Engineer: The target is a Corynebacterium sensor histidine kinase: TPRRTLPEQVRALAQSAQDRQRALGEPLEVQVNVVDVVGPAAEVVERVVREGLSNVVRHAHASKAVVTVDKLGDTVTVDVFDNGRGMSGKEGFGLRGLRARVEEAGGELSVEGNVLAATLPIQRKEAP
The starting nanobody is: EVQLVESGGGLVQAGGSLRLSCVASGIILDYNITAWYRQPPGNERDWVATIAKDFVMPADSVKGRFTVSRDNAKNTLYLQMNSLEPEDTATYYCWDSRSSIWGQGTLVTVSS

The two are predicted to dock like this:
């Protein structure tokens, strides 16, 4: 069975988040702007989006979120941000695990308040 | 060296307007998520607004009053603040997602 493309995966995650919040009476609109990414980077992108949207739904007052996956040269950017309350304090277990995965793939993860942003090489960075 | 430098703060009367600037050097803001935050005296830093390539998202508390924009030719992020209220008194900071750095801040004081 053919795998879903990354855009299909991201749109499914967004729809799931919207459906979940609608069922709870706290409607959430998720806008998705995603280019396709293939190869190992795509799995990491999916995890960033999944963790980002999980954080959005945990902020009880967000009504809008944006997910963007784009390419800049040989780098993929992945951003998830919302209009709710941001995260405070130290990174939880989920974010630490995500950071490790992003860094293992040669990327960087930035988290500030209601913004989760990652950069990844399209190809895995070679060790020197 | 990567730096963000805020400017444009000052004293303004309630109902007034002020435009803040954040000039970046050592990075190019064009494709980054960048944001304005503020820290009221004696309080935690609060999110004000975020700008990404095609989207601006203000916090509910400033929606309709504050507008974020970016001038890529000048590598500068702006915050246009209208209908200012005393509750808007704070040190305003810009933040860049790629570098994860903050500016030094610019103080805005809104008097009644």
């Amino acid at each position: 069975t053919p795998r879903r493309t990354l855009p299909e995966q991201v749109r499914a995650l967004a729809q799931s988040a919207q459906d979940r919040q609608r069922a709870l009476g706290e409607p959430l609109e998720v806008q998705v702007n995603v280019v396709d990414v293939v190869g190992p980077a795509a799995e990491v992108v999916e995890r960033v989006v999944r963790e980002g949207l999980s954080n959005v739904v945990r902020h009880a007052h967000a009504s809008k979120a944006v997910v963007t996956v784009d390419k800049l040269g040989d780098t993929v950017t992945v951003d998830v941000f919302d209009n709710g309350r941001g995260m405070s304090g130290k990174e939880g277990f989920g974010l630490r695990g995500l950071r490790a995965r992003v860094e293992e793939a040669g990327g960087e993860l930035s988290v500030e308040g209601n913004v989760l942003a990652a950069t990844l090489p399209i190809q895995r960075k070679e060790a020197p | 060296e990567v730096q963000l430098v805020e400017s444009g703060g000052g004293l303004v009367q309630a109902g007034g307007s002020l435009r803040l600037s954040c000039v970046a050097s050592g990075i190019i803001l064009d494709y980054n998520i960048t944001a304005w935050y503020r820290q009221p005296p004696g309080n935690e830093r609060d999110w004000v607004a975020t700008i990404a390539k095609d989207f601006v998202m203000p916090a509910d508390s400033v929606k309709g009053r504050f507008t974020v924009s970016r001038d890529n030719a000048k590598n500068t992020l702006y915050l246009q603040m209208n209908s200012l209220e005393p509750e808007d008194t704070a040190t305003y900071y810009c933040w860049d997602s790629r570098s994860s750095i903050w500016g030094q801040g610019t103080l805005v004081t809104v008097s009644s």

Analyst: All structures and binding effects here are computed, and none has been tested experimentally.

Engineer: Numbering each chain sequentially, take binder T to R at position 50, where threonine rests on target F81. Is weaker binding expected?

Analyst: Yes, far weaker binding is predicted, with no reliable binding mode. Arginine may be too long for this spot. The starting design remains the reference.

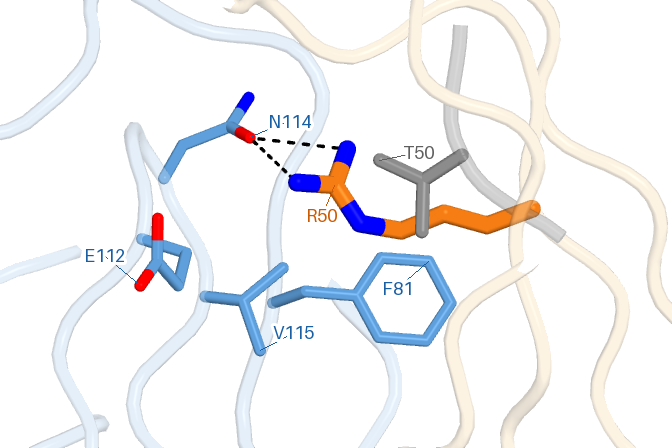
T to R at position 50, old side chain gray and new orange, with target F81, E112, N114 and V115 in blue. Each close-up shows one of several predicted models, with close polar atoms joined by dashes; the text follows the consensus of the predictions, so the two can differ.

Engineer: Binder S97 hydrogen-bonds through its backbone to target S110. Does S to G at position 97 enhance modelled affinity?

Analyst: Yes, predicted affinity is enhanced, and this becomes the reference. The backbone bond survives, while binder K53 and F55 gain packing on target D70 and T68, respectively. Removing the side chain may let the binder settle closer.

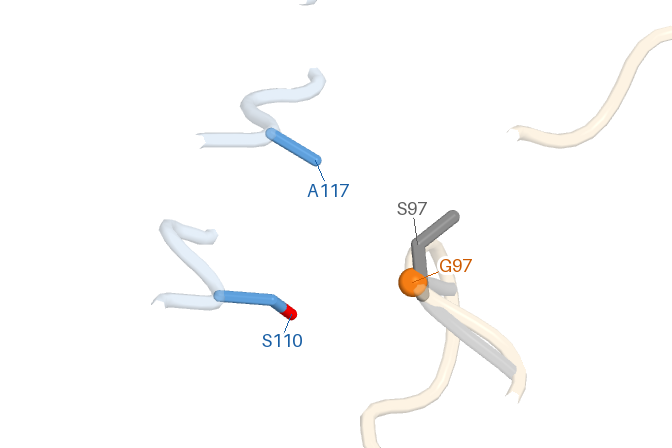
S to G at position 97, with target S110 and A117.

Engineer: Binder I33 touches target D79, F81 and V115, and binder A52 touches F81. Does I to L at position 33 with A to S at position 52 reduce computed affinity?

Analyst: Yes, it reduces predicted affinity. Leucine keeps the same partners and serine hydrogen-bonds to target D79, but binder F55 leaves target T68. The new bond may not repay the cost of burying polar groups, though neither mutation is isolated.

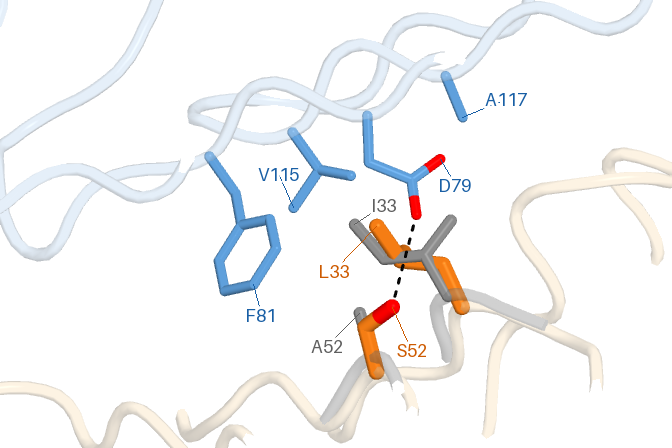
I to L at position 33 and A to S at position 52, with target D79, F81 and V115.

Engineer: Binder T50 meets target F81, and binder R98 meets target T119. What is your best estimate for T to K at position 50 with R to I at position 98?

Analyst: Binding is predicted to weaken greatly, and no dependable complex forms. Lysine may crowd position 50 as arginine seems to, though losing R98 could contribute.

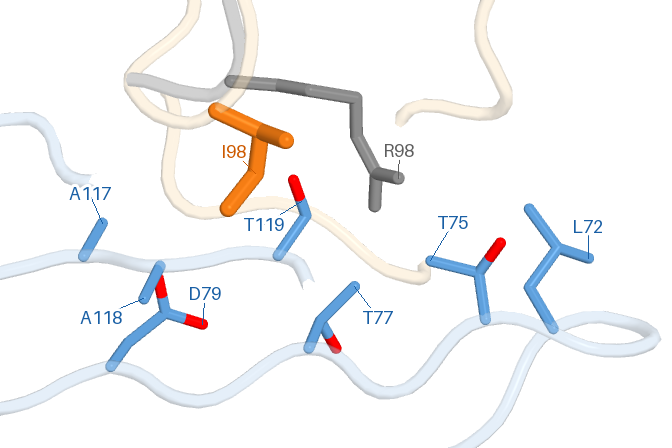
R to I at position 98, with target T77, D79 and T119.

Engineer: Binder N32 has no stable partner, A52 touches target F81, and F55 covers target Q31, N33, V66 and T68. Is predicted binding tighter or looser after N to H at position 32, A to H at position 52 and F to Y at position 55?

Analyst: Tighter, as modelled, and all three enter the reference. H52 packs against target T68, D79 and F81, hydrogen-bonding to the first two. Y55 covers target Q31, V66 and F81, H32 stays unengaged, and binder K53 loses packing on target D70. Histidine's polar ring plausibly suits the mixed patch facing position 52, but credit belongs to the set.

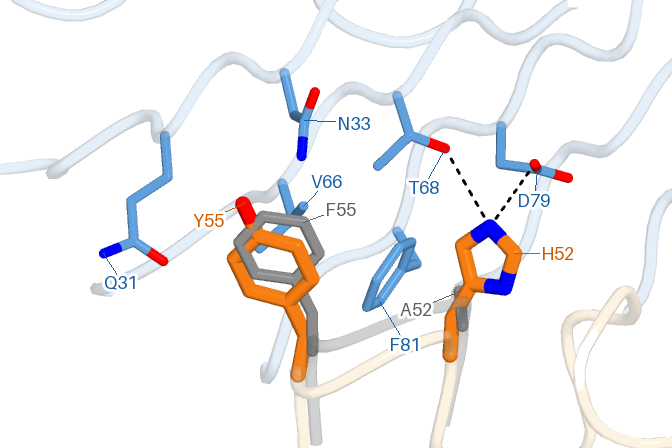
F to Y at position 55 and A to H at position 52, with target Q31, V66, T68, D79 and F81.

Engineer: Binder M57 spans target K64, A65, V66, F81, D82 and N83. Is modelled binding enhanced by M to L at position 57?

Analyst: No, predicted binding is essentially unaltered, so the reference keeps methionine. Leucine retains every partner except A65, apparently providing similar hydrophobic cover.

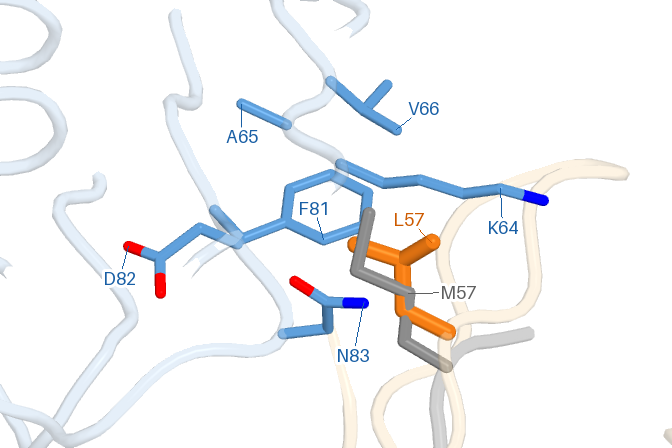
M to L at position 57, with target K64, A65, V66 and F81.

Engineer: Binder G97 has that backbone bond to target S110. Is weaker binding expected from G to R at position 97?

Analyst: Yes, much weaker binding is predicted, without a credible placement. There is probably no room for arginine against the target's strands.

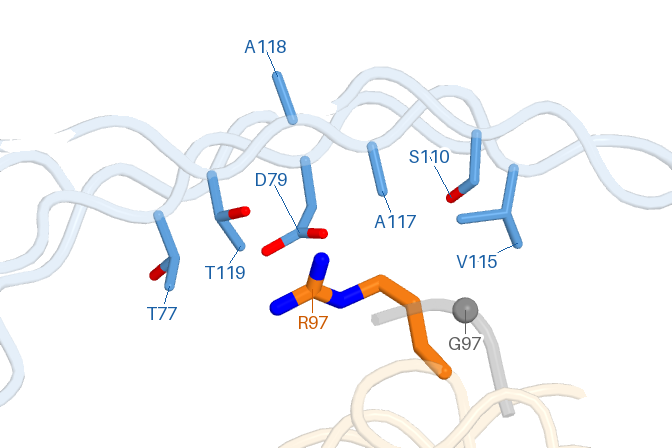
G to R at position 97, with target S110, V115 and A117.

Engineer: Binder Y55 covers target Q31, V66 and F81; R98 touches target T77 and salt-bridges to D79; S100 hydrogen-bonds to target S110. Do Y to F at position 55, R to L at position 98 and S to R at position 100 enhance computed affinity?

Analyst: No, predicted affinity is diminished. F55 trades target F81 for N33, and L98 touches target T77 and T119. R100 salt-bridges to target E108 but sits near the binder's own positive R99. That repulsion, the lost D79 bridge and binder H52's lost bond to target T68 may outweigh the gain.

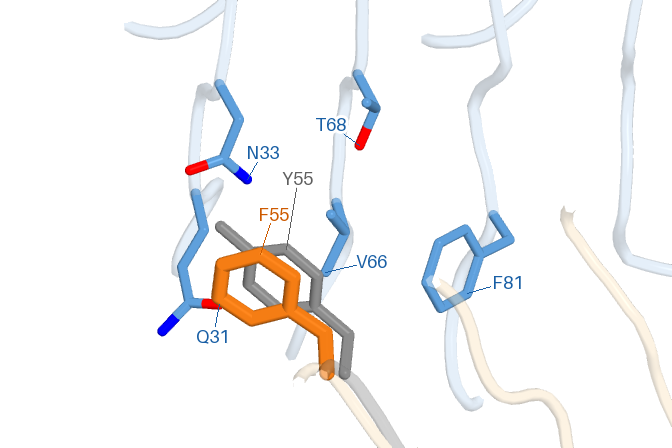
Y to F at position 55, with target Q31, N33 and V66.

Engineer: Binder Y55 and M57 share target V66 and F81, while G97 bonds to target S110. Do Y to H at position 55, M to L at position 57 and G to S at position 97 reduce predicted affinity?

Analyst: Yes, they sharply reduce computed affinity. H55 hydrogen-bonds to target Q31 but loses tyrosine's packing, L57 leaves target A65 and V66, and S97 keeps the backbone bond. Since leucine alone is tolerated, suspicion falls on the other two or the combination.

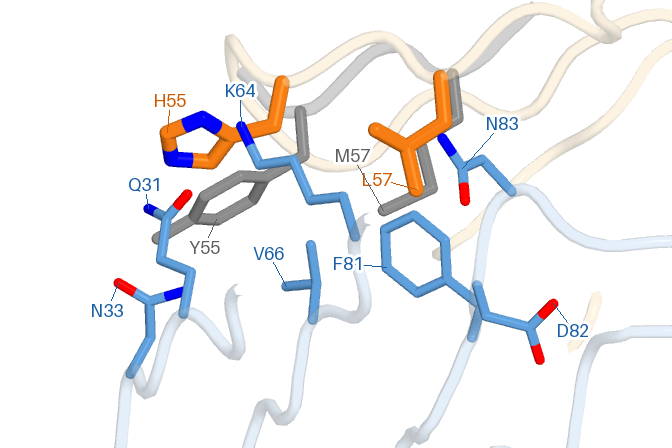
M to L at position 57 and Y to H at position 55, with target Q31, V66 and F81.

Engineer: Again Y55 and M57 cover target V66 and F81, and binder S100 bonds to target S110. Your best estimate for Y to W at position 55, M to I at position 57 and S to T at position 100?

Analyst: Predicted binding weakens greatly. W55 reaches only target Q31 and N33, I57 loses target K64 and A65, and T100 just grazes S110. Binder H52 and K53 also lose some packing. Shape seems to matter beyond hydrophobicity.

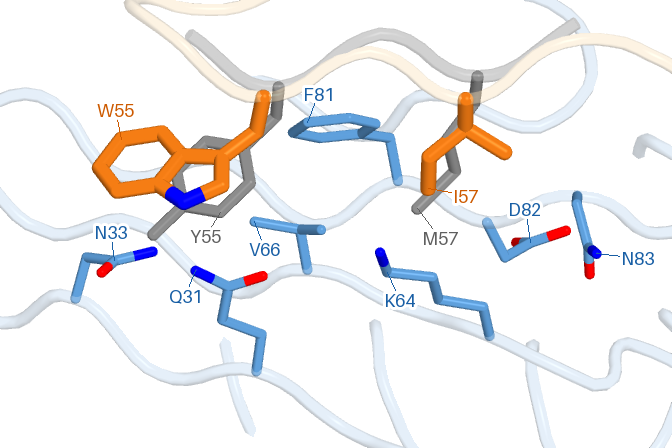
M to I at position 57 and Y to W at position 55, with target Q31, N33, V66 and F81.

Engineer: Binder Y31 touches target L72, G97 bonds to target S110, and R98 engages target T77 and D79. Is modelled binding tighter or looser after Y to F at position 31, G to Y at position 97 and R to S at position 98?

Analyst: Far looser, by prediction, with no trustworthy contacts to read. Bulk at position 97 is a plausible cause, though not isolated here.

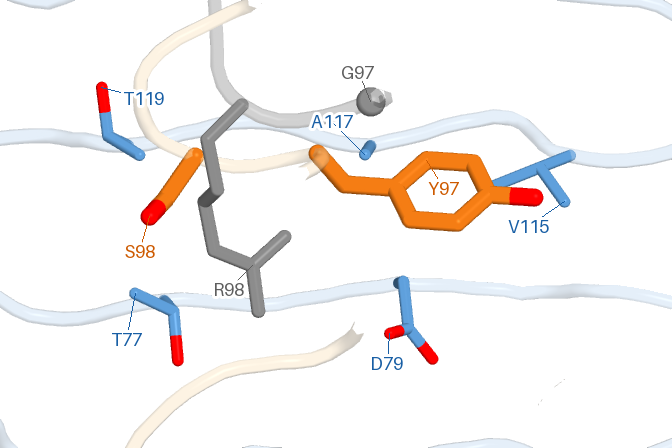
R to S at position 98 and G to Y at position 97, with target T77, D79 and A117.

Engineer: Binder D54 and P58 make no lasting target contact. Is computed binding enhanced by D to Q at position 54 with P to M at position 58?

Analyst: Yes, predicted binding is enhanced, and both join the reference. Q54 only brushes target N33, and M58 target N83, which explains little. However, binder Y55 gains packing on N33, and R98 on target T119, so the benefit may be indirect, perhaps through loop shape.

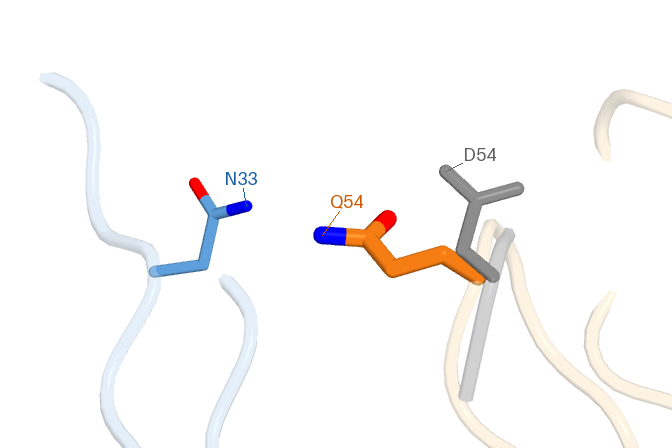
D to Q at position 54, with target N33.

Engineer: Binder I33 and T50 both lean on target F81. Is weaker binding expected from I to L at position 33 with T to Y at position 50?

Analyst: Yes, far weaker binding is predicted. Y50 touches F81, but binder L33 and H52 lose it, and H52 also loses its bond to target T68. The large ring probably displaces its neighbours.

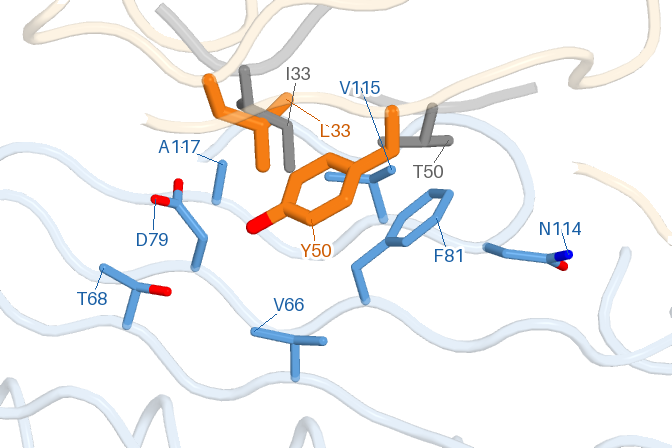
I to L at position 33 and T to Y at position 50, with target T68, D79 and F81.

Engineer: With binder G97 bonding to target S110, does G to S at position 97 alone enhance predicted affinity?

Analyst: No, modelled affinity is diminished. The backbone bond persists, but packing is lost between binder H52 and target D79, and between binder Y55 and target N33. Even a small side chain seems to shift the fit.

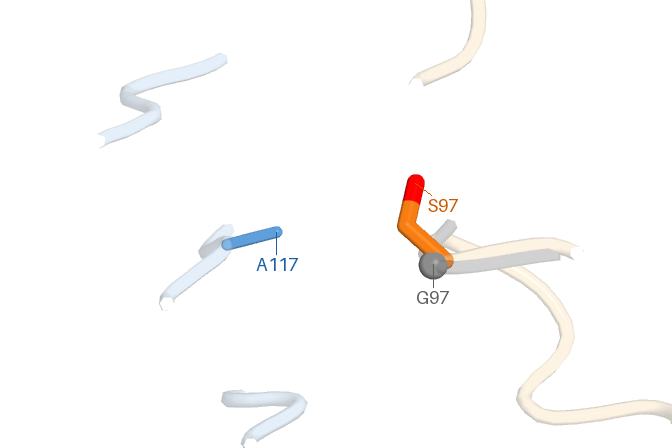
G to S at position 97, with target A117.

Engineer: Binder G97 bonds to target S110, which binder S100 now only skims. Does G to L at position 97 with S to T at position 100 reduce modelled affinity?

Analyst: Yes, predicted affinity falls steeply, and no convincing arrangement emerges. Crowding at position 97 would again fit, although threonine's share is unknown.

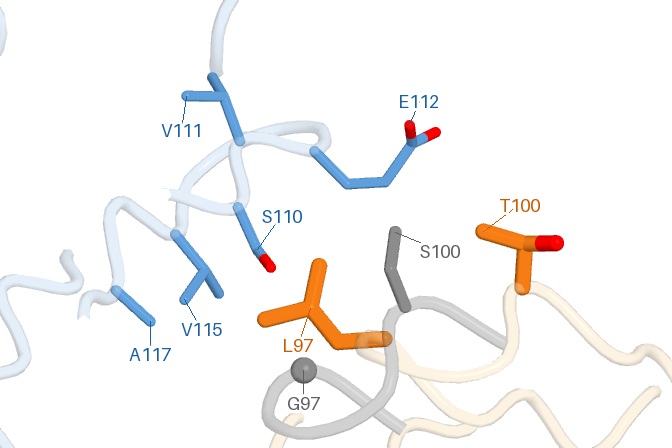
G to L at position 97 and S to T at position 100, with target S110, V115 and A117.

Engineer: Binder Q54 grazes target N33; Y55 bonds to N33 and covers target Q31, V66, T68 and F81; R98 engages target T77, D79 and T119. Your best estimate for Q to I at position 54, Y to A at position 55 and R to K at position 98?

Analyst: Binding is expected to weaken greatly. I54 has no stable partner, A55 scarcely reaches V66 and F81, and K98 keeps only T119. Binder H52 also loses contacts. Losing both ring and salt bridge probably hurts, and positive charge alone does not preserve that bridge here.

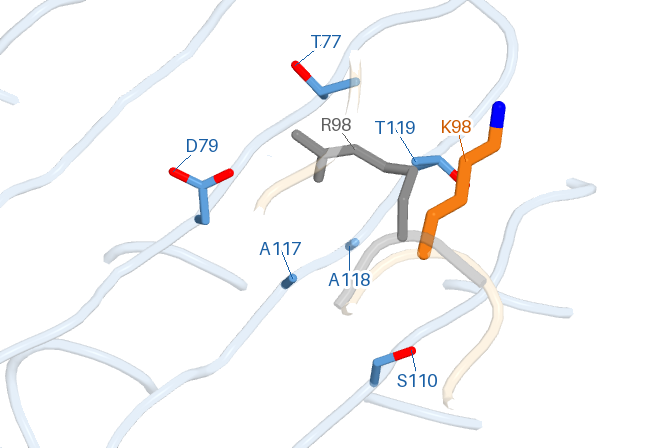
R to K at position 98, with target T77, D79 and T119.

Engineer: Binder I33 touches target D79, F81 and V115, while M57 spans target K64 to V66 and F81 to N83. Is computed binding tighter or looser after I to L at position 33 with M to L at position 57?

Analyst: Neither, really, by prediction, so the reference stands. Only target A65 drops out. Similar aliphatic shapes seem acceptable, hinting that S52 and Y50 drive the earlier losses involving binder L33.

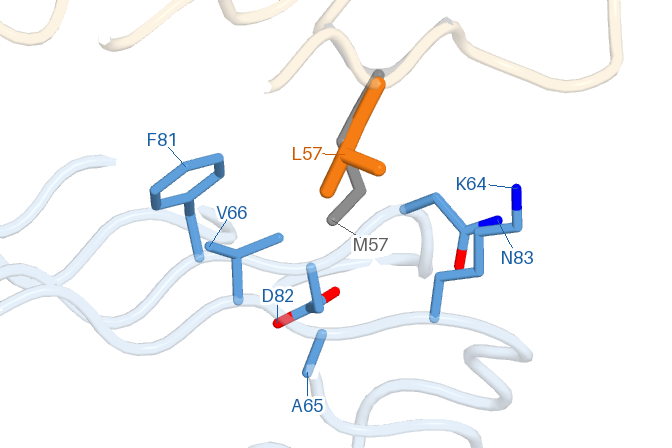
M to L at position 57, with target A65, V66, F81 and N83.

Engineer: Binder K53 touches target T68 and salt-bridges to D70, M57 still spans target K64 to V66 and F81 to N83, and G97 bonds to target S110. Is modelled binding enhanced by K to F at position 53, M to Y at position 57 and G to Y at position 97?

Analyst: No, predicted binding is greatly diminished, with no reliable placement. Bulk at position 97 could suffice, but the lost charge and the ring at position 57 may contribute.

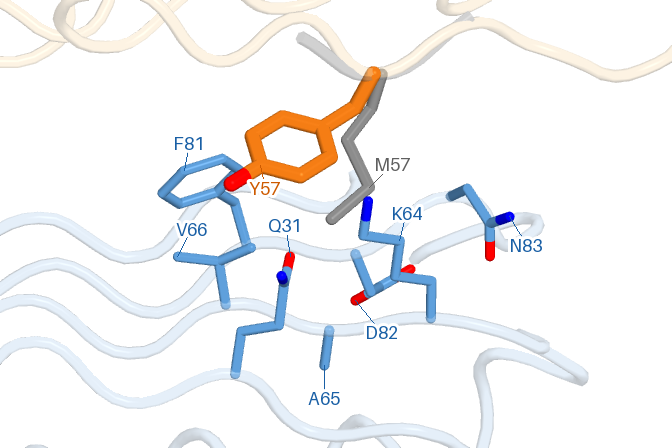
M to Y at position 57, laid onto the earlier design's pose, with target K64, V66, F81 and N83.

Engineer: Which design is best overall?

Analyst: The reference carrying H32, H52, Q54, Y55, M58 and G97, predicted to bind far better than the start, with a confidently modelled interface: EVQLVESGGGLVQAGGSLRLSCVASGIILDYHITAWYRQPPGNERDWVATIHKQYVMMADSVKGRFTVSRDNAKNTLYLQMNSLEPEDTATYYCWDGRSSIWGQGTLVTVSS

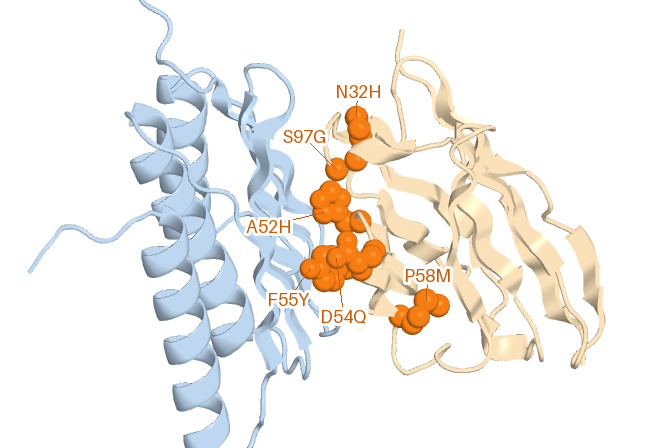
The final complex, target pale blue and binder pale orange, with side chains that differ from the start as orange spheres.

Engineer: What does this target want from a binder?

Analyst: The predictions favor a close fit around target F81: aliphatic residues at binder positions 33 and 57, where leucine is tolerated, compact threonine at 50, and histidine at 52 with tyrosine at 55, rings that both pack and hydrogen-bond. Binder K53 and R98 supply salt bridges to target D70 and D79, and glycine is favored at 97, where the backbone bonds to target S110. Binder Q54 and M58 are predicted to help as a pair. Binder Y37, W47, W95 and W102 cover target N83, E112, N114 and V115, though no variant probes them.

The predictions disfavor adding a side chain at 97, bulk at 50, and combinations that strip Y55's packing or R98's salt bridge.